# Antibody Fv variants against a DUF3887 domain-containing protein

A tryptophan on a helix of the target, a DUF3887 domain-containing protein from Gammaproteobacteria, meets both chains of this antibody Fv. All structures and all changes in binding described here are computed, and none has been checked by measurement.

Target sequence: MNGNNDHRADYFGCYGQTTEDALGQLLWVVEQALMAHESGDYQALRAVITDSLAGKITPAGFQRAHETLAPELGRQVSKRLLGALNRGGNPRLLFVARYEGAQDDILISVTFSNHTYPPLIDELWIE

Starting Fv: VH: QVQLQESGPGLVKPSQTLSLTCSFSGFSLSIDDIYLGWIRQPSGKGLEWLAYIHEGEVAVYNPSLKSRLTISKDTSKNQVSLKITSVTAADTAVYFCARVFRLYFDYWGQGTLVTVSS VL: DIQMTQSTSSLSASVGDRVTITCRASQRIGKYLAWYQQKPGKAVKLLIYYADSLDSGVPSRFSGSGSGTDYTLTISSLQQEDFATYFCQQNKFQPLTFGQGTKLEIK

Numbering runs sequentially along each chain rather than following an antibody scheme. Heavy-chain and light-chain residues carry the prefixes H: and L:, while target residues, such as that tryptophan, W28, have none. Each step mutates the parent sequence, meaning the best design so far, and is compared with it.

## The light-chain loops

In step 1, the predicted effect of N to S at position L:91 on binding is favorable. Both residues lie against W28 from CDR-L3 and hydrogen-bond to W28 and Q32 through their backbone. The smaller serine may fit more easily, though the unchanged contacts do not explain the gain. L:S91 joins the parent sequence.

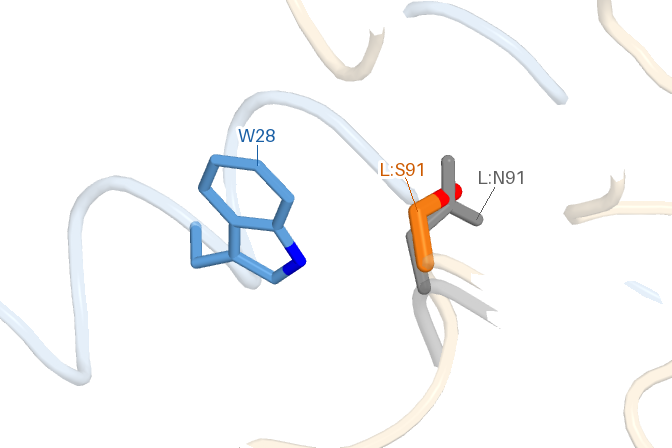
N to S at position L:91 beside W28, with the old side chain in gray, the new one in orange and the target in blue. Only one of the repeated predictions is pictured each time, with dashes for its possible hydrogen bonds; some don't hold up in repeat predictions, and the text doesn't count them.

With L to V at position L:54 in step 2, the Fv is expected to grip the target about the same. Neither side chain makes lasting contact with the target from this CDR-L2 position, and the parent sequence keeps leucine.

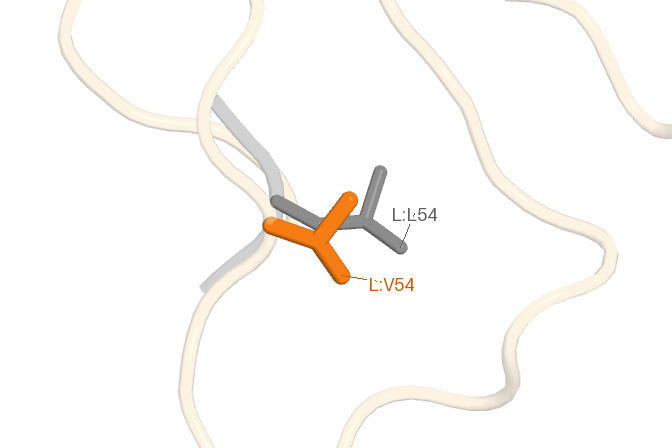
L to V at position L:54, with no target residue near enough to draw.

If the Fv is mutated from K to R at position L:92, as in step 3, it is predicted to bind about as strongly. The hydrogen bond to Q32 comes from the CDR-L3 backbone, so either residue supplies it. Arginine adds a bond to the backbone of A47 without evident benefit and is not kept.

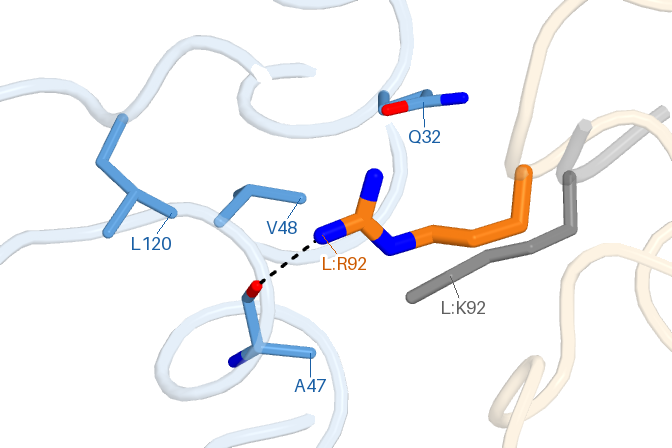
K to R at position L:92, with Q32, A47, V48 and L120 of the target.

Applied together in step 4, Y to T at position L:32 and L to W at position L:54 disfavor modelled binding. In CDR-L1, L:Y32 rests against Q32 and A44 and hydrogen-bonds to the Q32 backbone. The shorter threonine loses all of this, although L:Y49 picks up M35. Position L:54 still makes no lasting contact, so the lost tyrosine is the likelier cause, but the pair cannot be separated. Both are dropped.

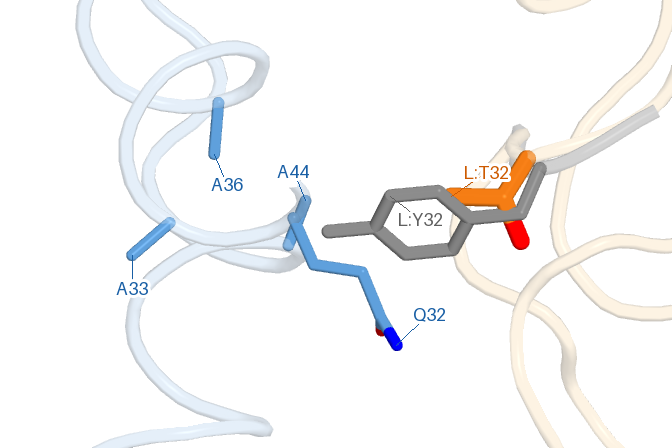
Y to T at position L:32, with Q32, A33, A36 and A44 of the target.

## The heavy-chain loops and the target helix

In step 5, the substitutions F to L at position H:101 and R to Y at position H:102 are jointly neutral for predicted affinity. In CDR-H3, H:R102 forms salt bridges with E31 and E38. Tyrosine instead lies along L34, M35, E38 and Q76, hydrogen-bonding to the last two. Either residue at H:101 only grazes the target. The pose shifts, with H:D33 gaining a salt bridge to R80 and H:V100 leaving W28, so gains and losses may cancel. The parent sequence stands.

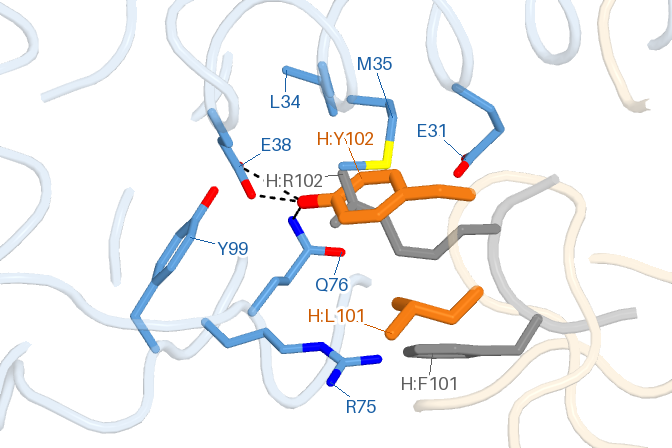
R to Y at position H:102 and F to L at position H:101, with target residues including E31, M35, E38, R75 and Q76.

In step 6, the computed effect of V to T at position H:60 plus L to G at position H:103 on binding is detrimental. H:V60 in CDR-H2 touches G24, and H:L103 in CDR-H3 nestles among W28, E31 and Q32. Neither replacement holds these contacts. Glycine probably leaves a gap and loosens the loop, while threonine makes a nonpolar contact point more polar. Either could contribute, and neither is kept.

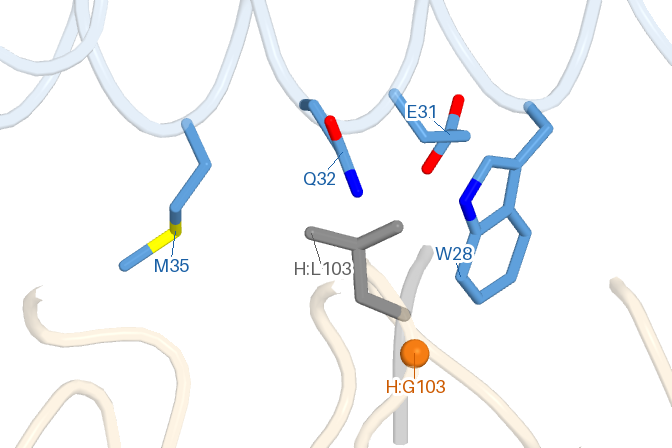
L to G at position H:103, with W28, E31, Q32 and M35 of the target.

With D to S at position H:32 and F to Y at position H:101 in step 7, the predicted grip is about the same. In CDR-H1, aspartate already meets R80 and L81, and serine extends this to K79 and F95, with further hydrogen bonds to the strand's backbone. H:Y101 bonds to the backbone of Q76 and V77. Such bonds may merely replace those made with water. Neither mutation is carried forward.

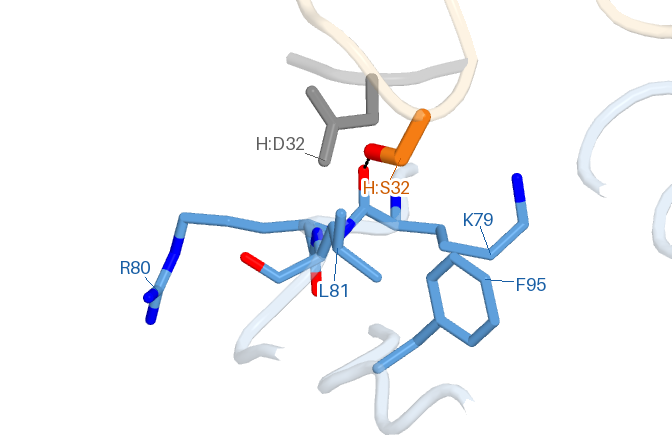
D to S at position H:32, with K79, R80, L81 and F95 of the target.

If the Fv takes Y to W at position H:35 and R to Y at position H:102, as in step 8, it is expected to bind more strongly. In CDR-H1, H:Y35 only brushes L27, whereas the larger tryptophan presses against E31. H:Y102 again trades salt bridges for broad contact and hydrogen bonds to E38 and Q76. Elsewhere, H:D33 pairs with R80, and H:E55 reaches R80 and L81. The contrast with step 5 suggests that tryptophan helps, but that step also changes H:101, so credit belongs to the pair. Both enter the parent sequence.

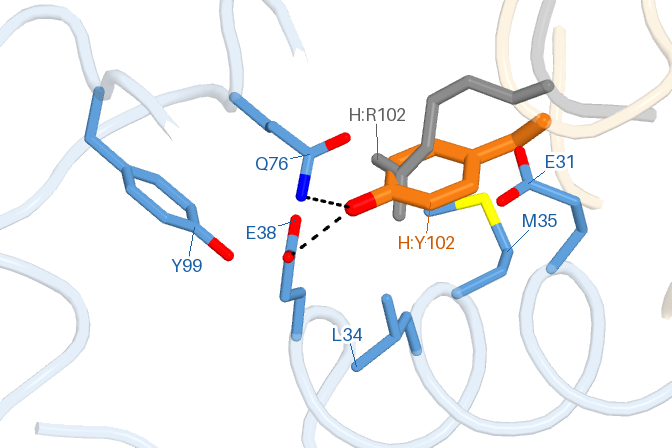
R to Y at position H:102, with E31, L34, M35, E38, Q76 and Y99 of the target.

Applied to this parent sequence in step 9, Y to D at position H:102 and Q to P at position L:94 strongly disfavor predicted binding. Aspartate retains only the M35 contact and brings a negative charge toward E31 and E38, which plausibly repel it. Proline touches W28 as glutamine does, though it could strain CDR-L3. The Fv shifts on the target, and the links from H:D33 and H:E55 to R80 break. Both mutations are discarded.

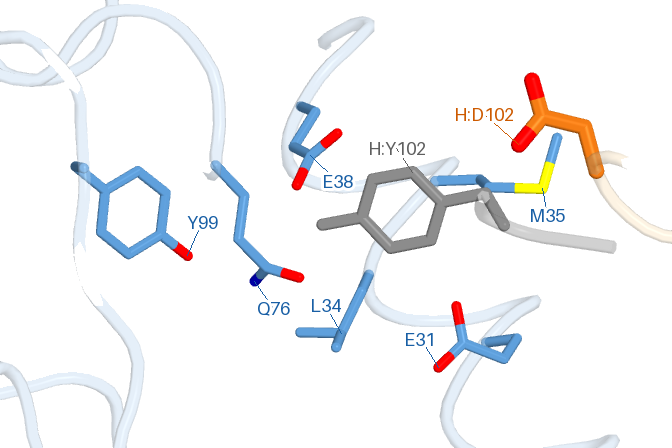
Y to D at position H:102, with E31, L34, M35, E38, Q76 and Y99 of the target.

## Around target residues L27 and W28

In step 10, the Q to H substitution at position L:94 is neutral with respect to computed affinity. Histidine sits against W28 much as glutamine does, while some heavy-chain contacts come and others go. The parent sequence keeps glutamine.

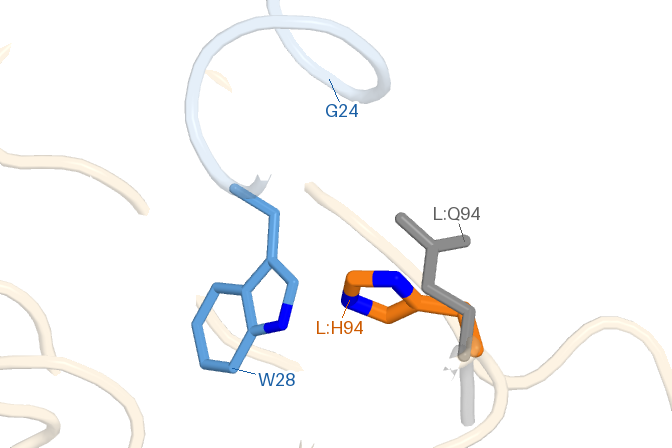
Q to H at position L:94, with G24 and W28 of the target.

In step 11, the effect of H to F at position H:54 on binding is predicted to be favorable. This CDR-H2 histidine contacts L27 and L81, whereas phenylalanine contacts only L27. A wholly nonpolar ring probably suits the leucine better. Adjustments nearby may also count, as H:W35 reaches F95, H:W49 meets W28 and H:E55 settles against L81, although H:K66 loses a salt bridge with D21. H:F54 is carried forward.

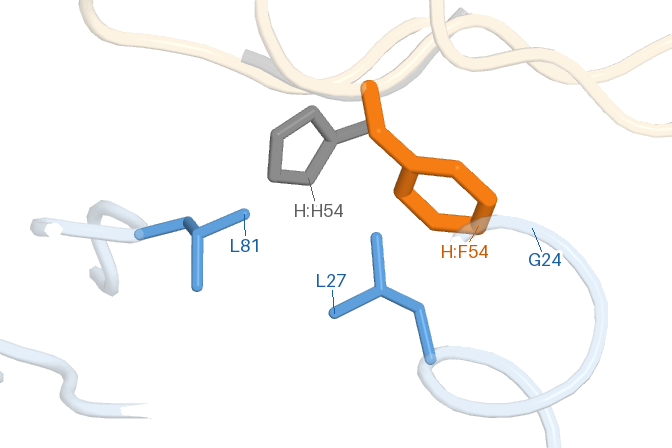
H to F at position H:54, with G24, L27 and L81 of the target.

## Around target residues M35 and R75

With S to I at position L:56 in step 12, the modelled Fv grips the target about the same. Serine in CDR-L2 skims R75 and E100, and isoleucine leans more fully on R75. A nonpolar contact with this charged loop seems to be worth little, and serine stays.

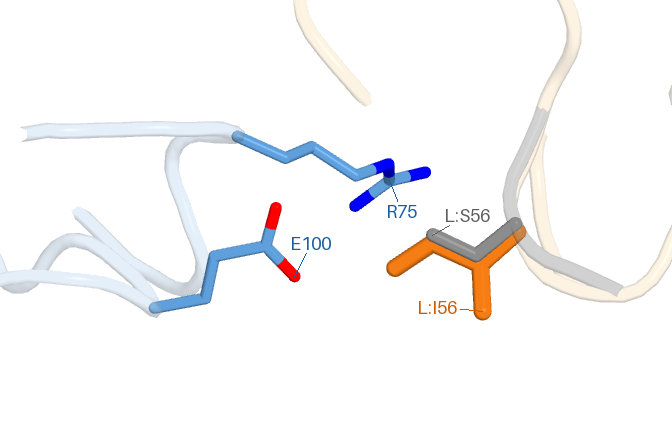
S to I at position L:56, with R75 and E100 of the target.

If the Fv is mutated from Y to S at position L:50, as in step 13, it is predicted to bind less strongly. This CDR-L2 tyrosine covers M35, S39 and D41 and hydrogen-bonds to D41. Serine also has a hydroxyl but appears too short to deliver it, and it hardly reaches M35 or S39. New contacts from L:K31 and L:Y32 do not make up the difference, so tyrosine stays.

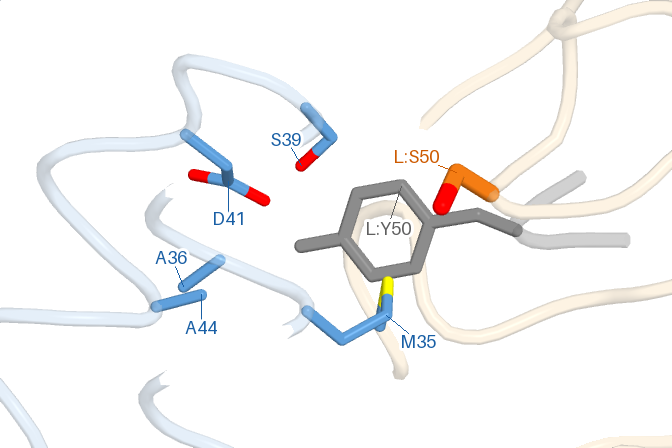
Y to S at position L:50, with M35, A36, S39, D41 and A44 of the target.

Applied to the parent sequence in step 14, Y to V at position H:102 strongly disfavors computed binding. Valine keeps M35 but loses E31, L34, E38 and Q76, along with the tyrosine's hydrogen bonds. Since valine is uncharged and is the only mutation, lost reach and polar bonding appear sufficient for a large drop, even without the repulsion suspected in step 9. Tyrosine is retained.

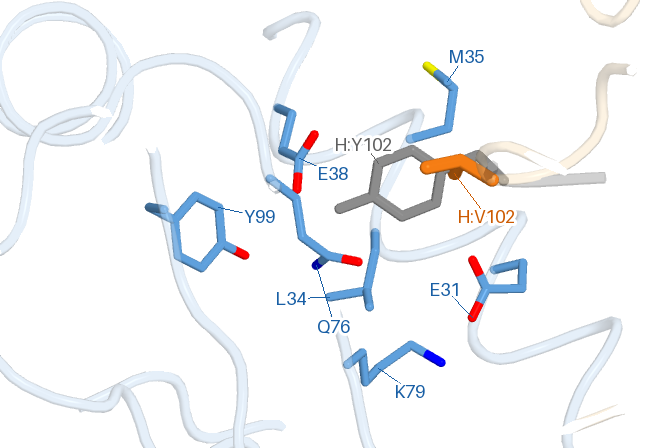
Y to V at position H:102, with target residues including E31, L34, M35, E38 and Q76.

## The whole interface

The best design is that of step 11, which carries L:S91, H:W35, H:Y102 and H:F54. It is predicted to bind far better than the starting Fv, and its interface is modelled with confidence.

Final Fv: VH: QVQLQESGPGLVKPSQTLSLTCSFSGFSLSIDDIWLGWIRQPSGKGLEWLAYIFEGEVAVYNPSLKSRLTISKDTSKNQVSLKITSVTAADTAVYFCARVFYLYFDYWGQGTLVTVSS VL: DIQMTQSTSSLSASVGDRVTITCRASQRIGKYLAWYQQKPGKAVKLLIYYADSLDSGVPSRFSGSGSGTDYTLTISSLQQEDFATYFCQQSKFQPLTFGQGTKLEIK

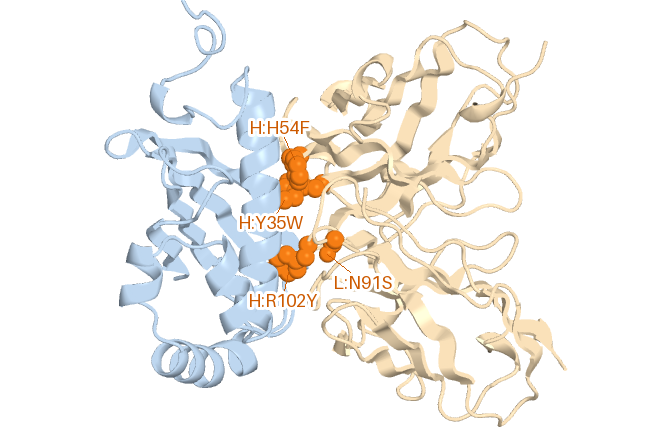
The final complex, with the target in pale blue, the Fv in pale orange and side chains that differ from the start as orange spheres.

The predictions favor a binder that surrounds W28 with aromatic and aliphatic side chains, here H:W49, H:Y52, H:V60, H:L103 and L:L96. They prefer serine to asparagine at L:91, and phenylalanine to histidine at H:54 against L27. Position H:102 calls for a long side chain that spans M35 and Q76 and offers E38 a polar partner. Arginine serves, and tyrosine together with H:W35 does best. Tyrosines at L:50 and L:32 combine surface contact with hydrogen bonds to D41 and Q32, while acidic H:D33, H:D106 and L:D55 face R80 or R75.

The predictions argue against short or acidic residues at H:102 and against shrinking L:Y50. Paired mutations suggest the same caution for L:Y32 and H:L103. Extra contacts from L:56, L:92, H:32 and H:101 bring no clear predicted gain.